Client: The target is a DinB-like domain-containing protein from Chloroflexota.
Its sequence: MSIRGDQDQPSPEEVERYKRVFQAAWMAFDRAVKAAEGRQLRKGPRGGGRELAGILEHVAGADLSYLSSLGWKVKPSSNVDLPEQFDFIRSEILKGIDAAAGGQLPAVGPKGGKKWPLRFFARYATWHVVDHTWEIEDRIL
The starting nanobody, numbered straight along the chain: QVQLQESGGGLVQAGGSLRLSCAASGSSVSYDVMGWYRQAPGKQREFVAISFMGRRREAGSVKGRFTISRDNAKNTVYLQMNSLEPEDTAVYYCNVLDSEGEYWGQGTQVTVSA

This is the structural model for those sequences.
Amino acid sequence: MSIRGDQDQPSPEEVERYKRVFQAAWMAFDRAVKAAEGRQLRKGPRGGGRELAGILEHVAGADLSYLSSLGWKVKPSSNVDLPEQFDFIRSEILKGIDAAAGGQLPAVGPKGGKKWPLRFFARYATWHVVDHTWEIEDRIL
Amino acid sequence: QVQLQESGGGLVQAGGSLRLSCAASGSSVSYDVMGWYRQAPGKQREFVAISFMGRRREAGSVKGRFTISRDNAKNTVYLQMNSLEPEDTAVYYCNVLDSEGEYWGQGTQVTVSA
């Protein structure tokens, strides 16, 4: 759901703020991942729940999907390890933010549908990262 | 640079309530990742609650009893603790993460007697 103002072009100050918000979310996620390394994660009531590697893969895939919805297309590489893939994706997020703020992205999203406004992308993608930060931290045994 | 000051801890009987506060000074924390953690004697520090950009989550062990909230105008985060149990006895810590670092408060003791 769009929030009021999501369709407006952001100021340079808002753009820098979104970048700082992403970086804070990434630091929180990385801290949770580091705390969980070598530890088991509690399973759900029905024995479900992703292992840590699965959570990482899910977050990486989701970020790529959100970038595509923003109109910033990247080609993921299967030839690099997961930390290097995160570094790449995060660099592309920062570039995508700049491109969106500068009016440099297509008017329509992938497959001809709606393109995500930058403010919506920033809120949704950072919320998703922090949701999985909560999942990891809550599940550490 | 952010400095954090917790308050509101104390001694309470089981079934009671407490409200913890964490006032941030030095800079605004409205876009930061803020949370509460606790450490009981002889245990590792554990996650209690987290707040980010209008969203909040509480740990499963306290869900329905504890609620994190924010007052951005006062630069303060709260933890409302209801239906307290002796197992909630711990030092409670406020935590902030921003793009530049991690900040912790000094901790406030919560003791729940049977």
All structures and binding effects discussed here are calculated; none has been measured in a laboratory.

Client: The first mutant is R57D. R57 sits in the binder's CDR2, where it forms a salt bridge with the target's D131 and lies against the target's W134. What does the mutation do?

Consultant: It is predicted to bind far more weakly, so the starting design remains the best design so far. The model finds no reliable placement for D57. The likely reason is charge: an acidic side chain now faces the target's acidic D131, so attraction becomes repulsion.

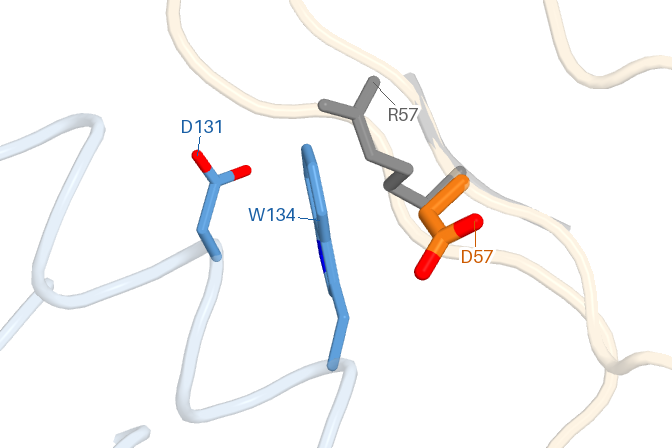
Close-up of R57D, with the old side chain gray, the new one orange and the target's D131 and W134 blue. These views use one predicted model apiece and draw its polar contacts as dashes; the text follows the consensus of the predictions, so the two can differ.

Client: Next, F52I, also in CDR2. F52 is buried among the target's V21, A25, T126, W127 and V130. How does isoleucine fare?

Consultant: The modelled interaction gets far weaker, and F52 stays. No dependable pose emerges for I52, so there are no new contacts to compare. Isoleucine is still greasy, but it is smaller and has no aromatic ring, which probably leaves this pocket less well filled.

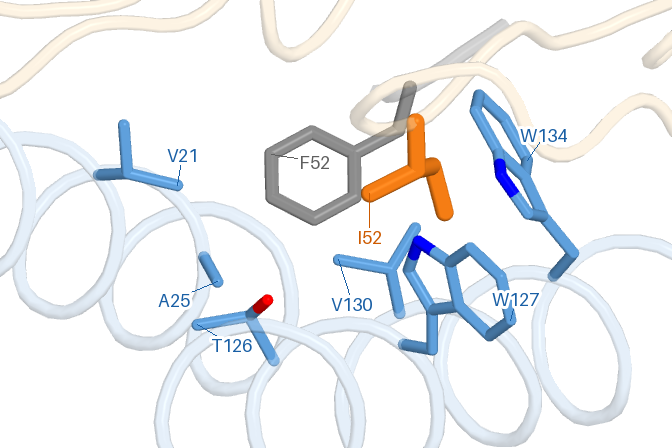
Close-up of F52I, with the target's V21, A25, T126, W127, V130 and W134.

Client: Now CDR1. Y31 rests against the target's R17 and V21, and the mutation is Y31V. Better or worse?

Consultant: Much worse: the mutant is expected to be a far weaker binder, and Y31 is kept. The model can't place V31 with any certainty. Valine is smaller than tyrosine and lacks its polar hydroxyl, and either loss could matter beside a charged residue like the target's R17.

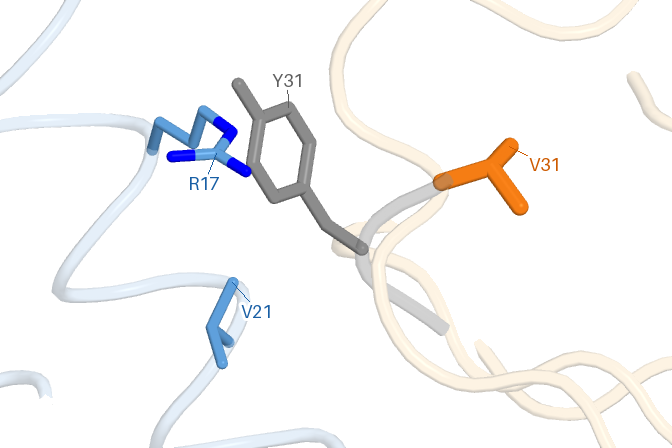
Close-up of Y31V, with the target's R17 and V21.

Client: Back to F52, which still touches the target's V21, A25, T126, W127 and V130. F52Y keeps the ring and adds a hydroxyl. Is that tolerated?

Consultant: Not according to the prediction, which has the mutant binding far more weakly. The best design so far is unchanged, and Y52 gets no trustworthy position. The ring is retained, so the added hydroxyl is the obvious suspect: a polar group is probably costly in a mostly greasy pocket.

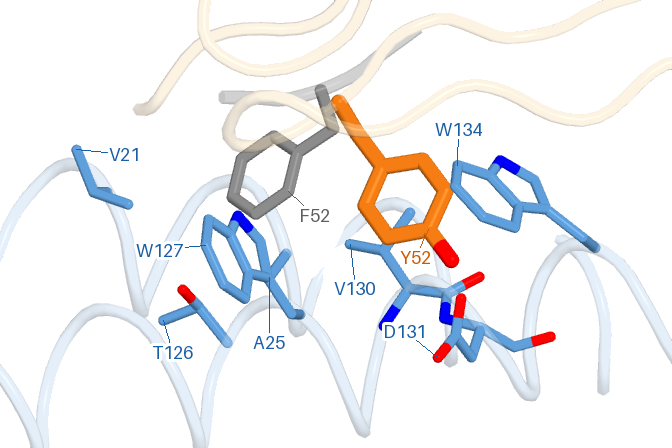
Close-up of F52Y, with the target's V21, A25, T126, W127, V130, D131 and W134.

Client: L97F moves us to CDR3. L97 touches the target's M27, A28 and R31. What happens with a larger, aromatic side chain there?

Consultant: It is expected to hurt badly, and L97 stays. The modelled complex is too uncertain to assign contacts to F97. Phenylalanine is bulkier than leucine, so it may simply be too big for the space beside the target's helix.

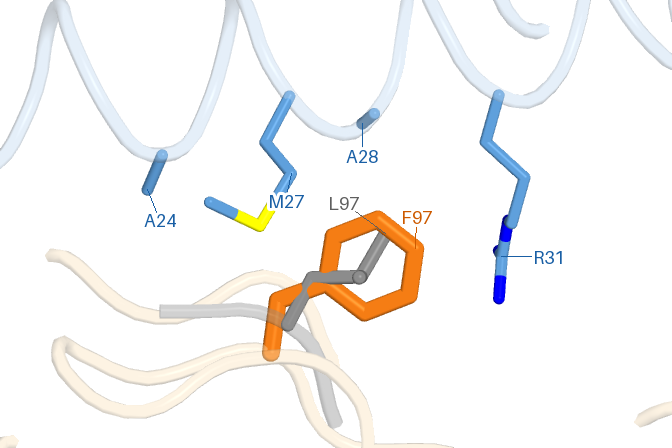
Close-up of L97F, with the target's A24, M27, A28 and R31.

Client: R56Y is in CDR2 again. R56 makes only glancing contact with the target's W134, so is there anything to lose?

Consultant: Something, yes. The mutant is predicted to bind more weakly, though the drop is smaller than those before it, and it isn't carried forward. Y56 has no well-defined pose. The mutation removes a positive charge near an acidic part of the target, which may contribute, but R56's slight contact doesn't really explain the result.

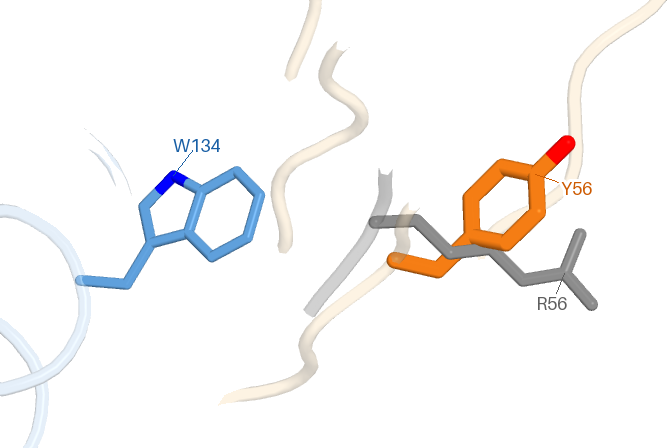
Close-up of R56Y, with the target's W134.

Client: Y31F returns to CDR1. It removes only the hydroxyl from the tyrosine that lies on the target's R17 and V21. Does so small a mutation register?

Consultant: Strongly: the modelled interaction gets far weaker, and Y31 is retained. F31 can't be placed with confidence. Since the ring is still there, the result suggests that the polar hydroxyl matters at this position, even though the starting model shows no hydrogen bond from it.

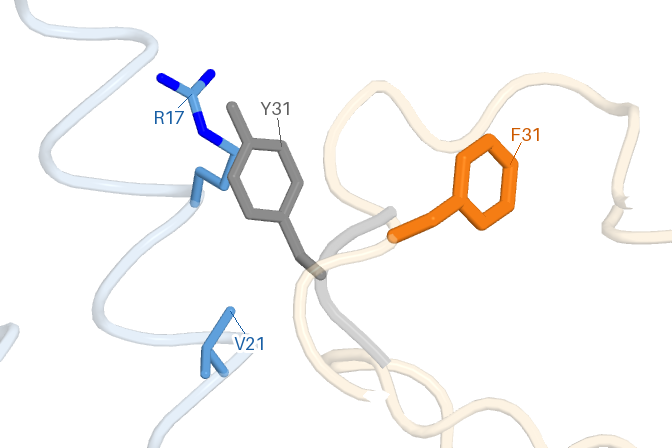
Close-up of Y31F, with the target's R17 and V21.

Client: And Y31I, at the same spot against the target's R17 and V21?

Consultant: Again the mutant is expected to be a far weaker binder, so the best design so far keeps Y31. I31 has no reliable pose either. Valine, phenylalanine and isoleucine differ in size and shape but all lack a polar group, which is the simplest thread connecting them.

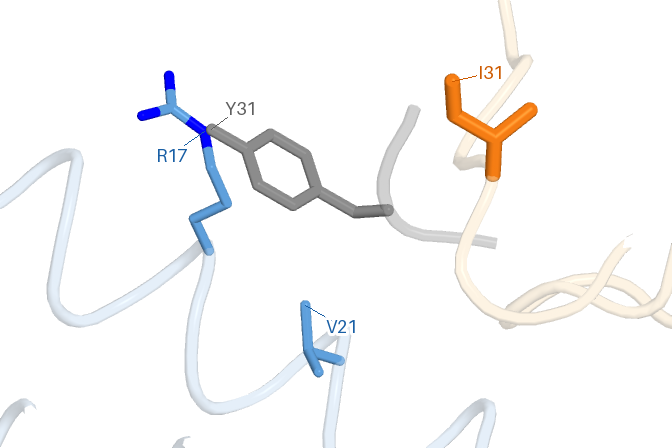
Close-up of Y31I, with the target's R17 and V21.

Client: E102W is in CDR3. E102 touches the target's R31 and forms a salt bridge with it. Can tryptophan replace that?

Consultant: The prediction says no, by a wide margin: binding is far weaker, and E102 remains. W102 isn't placed convincingly. Tryptophan is much larger and gives up the negative charge that paired with the target's R31; the result can't separate those two effects.

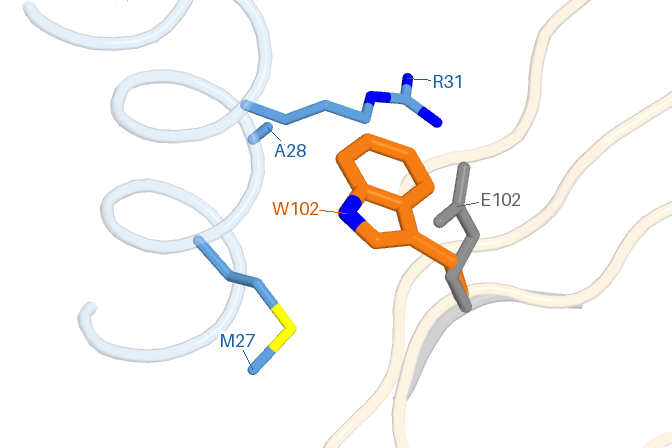
Close-up of E102W, with the target's M27, A28 and R31.

Client: E102S also gives up the salt bridge with the target's R31, but with a small polar side chain. Where does that land?

Consultant: This mutant is predicted to bind more tightly, and it becomes the best design so far. S102 forms a hydrogen bond with the target's R31, and the binder's I50 now also touches the target's V130. A small polar partner seems to be enough for R31, though the contacts don't fully explain why it beats a salt bridge.

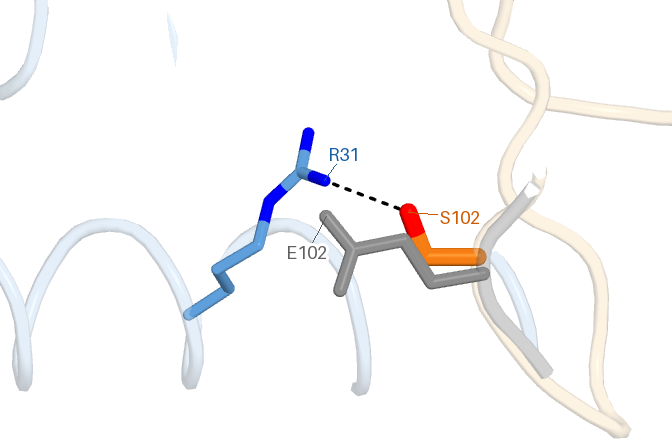
Close-up of E102S, with the target's R31.

Client: With S102 in place, R57L comes next. R57 now lies on the target's W127 and W134 and keeps its salt bridge with the target's D131. Would a greasy side chain do?

Consultant: It is expected to hurt badly, so R57 stays. L57 gets no settled position. Leucine could in principle suit the two tryptophans, but it has no charge to offer D131. Together with R57D, this points to the positive charge as the feature that matters.

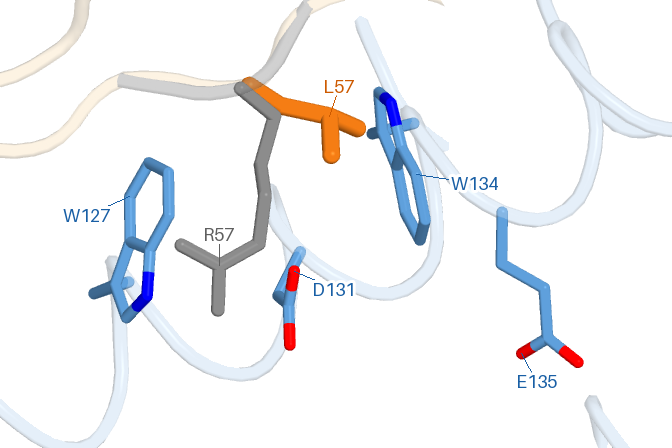
Close-up of R57L, with the target's W127, D131, W134 and E135.

Client: M53W, in CDR2: M53 touches the target's V21. Does a much larger side chain gain more surface?

Consultant: The modelled interaction gets far weaker instead, and M53 is kept. The model offers no firm pose for W53. Tryptophan's bulk and rigidity are the likely problem where a slimmer, flexible methionine fits.

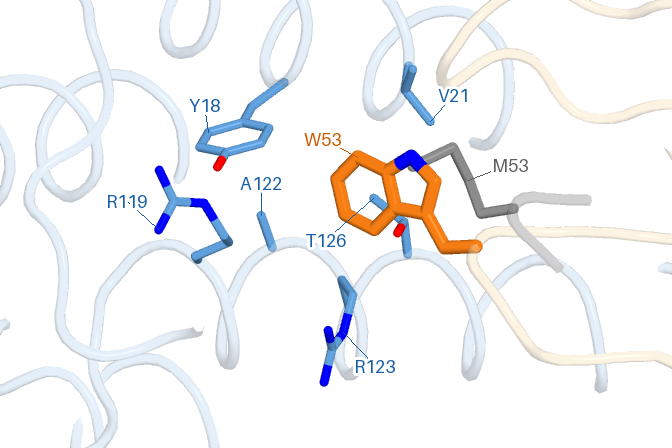
Close-up of M53W, with the target's Y18, V21, R119, A122, R123 and T126.

Client: I50L barely alters size or greasiness. I50, in CDR2, touches the target's V130 and W134. Does the mutation matter?

Consultant: Considerably. The mutant is predicted to bind far more tightly, and L50 joins S102 in the best design so far. L50 keeps V130 and W134 and adds the target's W127, while the binder's V33 loses its contact with the target's A24. Leucine branches differently from isoleucine, which probably lets it reach the extra tryptophan.

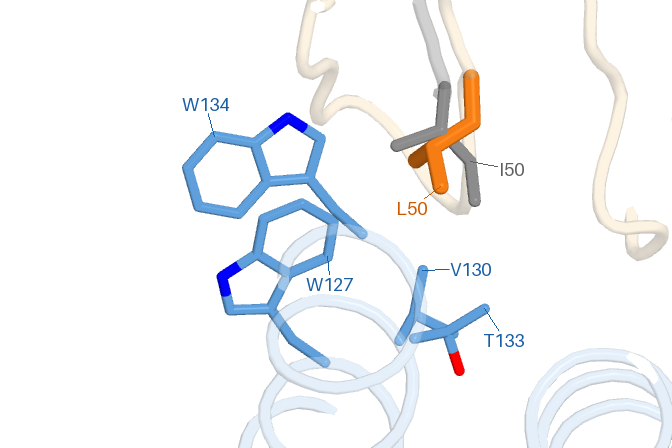
Close-up of I50L, with the target's W127, V130, T133 and W134.

Client: F52N puts a small polar side chain where F52 meets the target's V21, A25, T126, W127 and V130. What is the verdict?

Consultant: A far weaker binder, by prediction, so F52 stays. N52 has no dependable pose. Asparagine is both smaller and more polar than phenylalanine, a poor match for a largely greasy pocket, and this agrees with the losses for isoleucine and tyrosine.

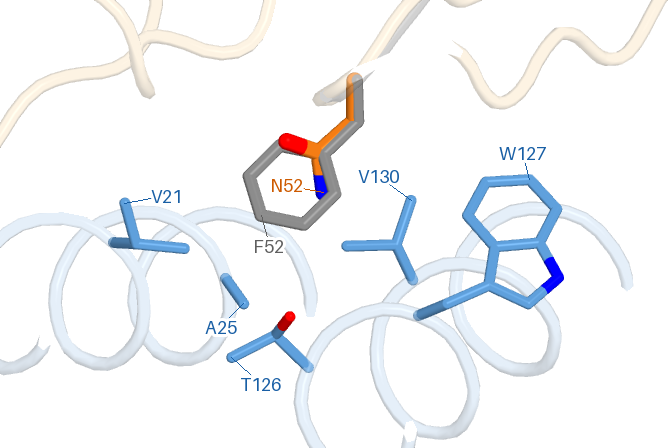
Close-up of F52N, with the target's V21, A25, T126, W127 and V130.

Client: L97Y tries another aromatic in place of the leucine that touches the target's M27, A28 and R31. Is it any easier to accommodate than phenylalanine?

Consultant: The mutant is still predicted to bind more weakly, and L97 is kept. Here the pose can be read: Y97 reaches the same three target residues. The losses are elsewhere, as the binder's L50 and R57 both leave the target's W127 and N95 drops its hydrogen bond to the target's R31. The larger side chain may be shifting its neighbours.

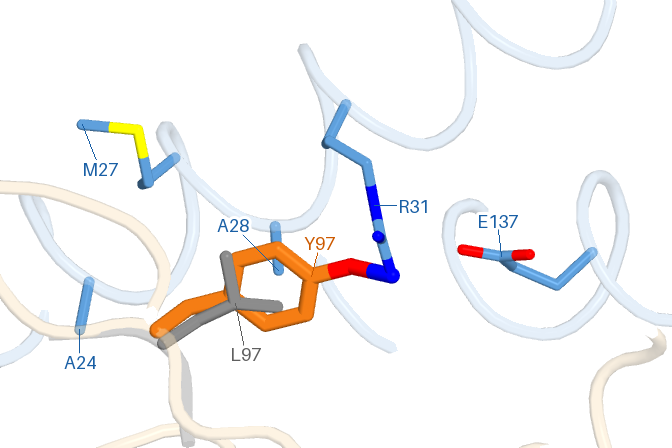
Close-up of L97Y, with the target's A24, M27, A28, R31 and E137.

Client: R56Y gets a second look, now alongside L50 and S102. R56 just grazes the target's W127. Does the new background change the answer?

Consultant: No, the modelled interaction gets weaker here too, and R56 stays. Y56 has no lasting contact with the target. M53 gains a backbone hydrogen bond to the target's W127 and R55 a salt bridge with the target's D131, but L50 and R57 lose their contact with W127. That exchange may account for the drop.

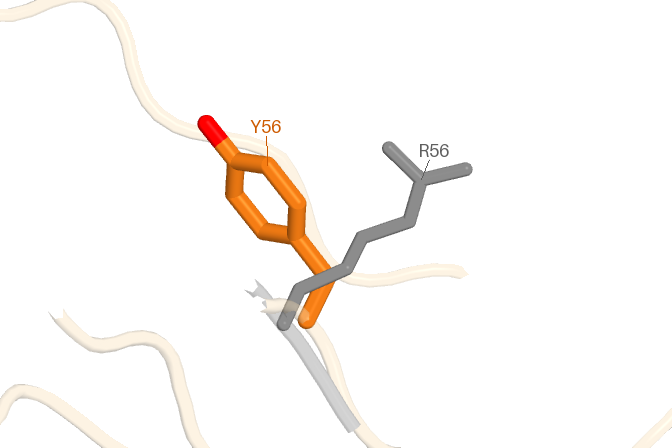
Close-up of R56Y in the later design, where no target residue is close enough to be drawn.

Client: E58R is at the end of CDR2. E58 forms a hydrogen bond to the target's W134 through its backbone, not its side chain. Should the side chain matter, then?

Consultant: Apparently it does: the mutant is expected to be a far weaker binder, and E58 is retained. R58 can't be placed reliably. The backbone contact alone doesn't explain this. One possibility is that reversing the charge adds another positive side chain beside R55, R56 and R57, which could disturb the loop.

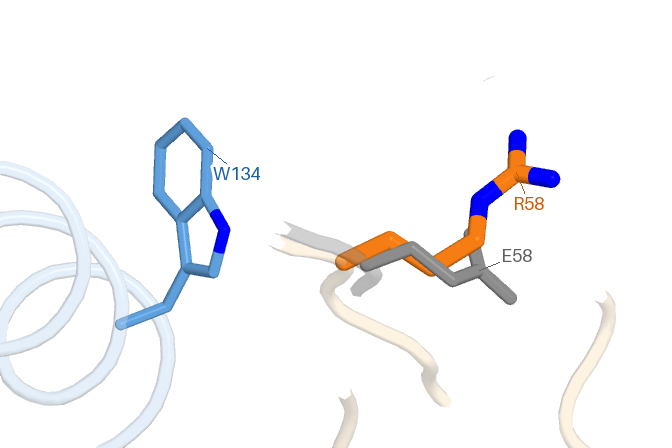
Close-up of E58R, with the target's W134.

Client: The next mutant combines three mutations, Y31D/L97V/E100V. Y31 lies on the target's R17 and V21, L97 on its M27, A28 and R31, and E100 in CDR3 only brushes M27. What do they do together?

Consultant: The trio is predicted to bind more tightly, and all three are carried forward. D31 still touches R17 and V21 and adds a salt bridge with R17, a natural pairing of opposite charges. V97 keeps M27 and A28 but gives up R31, and V100 still only brushes M27. Since the mutations came together, the gain can't be credited to any one of them.

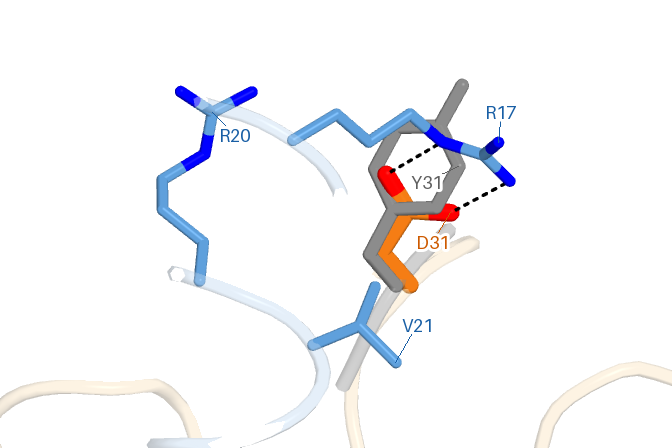
Close-up of Y31D from the triple mutant, with the target's R17, R20 and V21.

Client: Which design finishes best overall?

Consultant: That last one, carrying Y31D/I50L/L97V/E100V/E102S. It is predicted to bind far more tightly than the starting nanobody.
The final sequence: QVQLQESGGGLVQAGGSLRLSCAASGSSVSDDVMGWYRQAPGKQREFVALSFMGRRREAGSVKGRFTISRDNAKNTVYLQMNSLEPEDTAVYYCNVVDSVGSYWGQGTQVTVSA

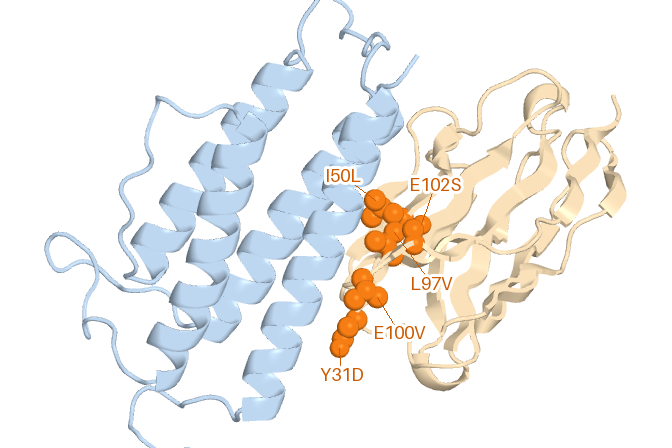
The whole final complex, with the target pale blue, the binder pale orange and the side chains that differ from the start shown as orange spheres.

Client: What does this target want from a binder?

Consultant: The predictions favor a greasy CDR2 centre with a positive charge beside it. Position 52 calls for phenylalanine: smaller or more polar replacements all lose heavily. Position 50 favors leucine, which reaches the target's W127, V130 and W134. Position 57 needs arginine for the target's D131, so avoid acidic or uncharged side chains there. Keep M53 rather than tryptophan, and keep R56 and E58, though the contacts explain those two less well.

At position 31, near the target's R17, polarity appears to matter: purely greasy side chains fail, while tyrosine works and aspartate does well as part of the triple mutant. Position 97 favors a modest aliphatic side chain over an aromatic one, with valine's own contribution untested. At position 102, small and polar serine suits the target's R31 better than glutamate, and bulky tryptophan is best avoided. Y37, F47 and N95 also touch the target, but no mutation tested them.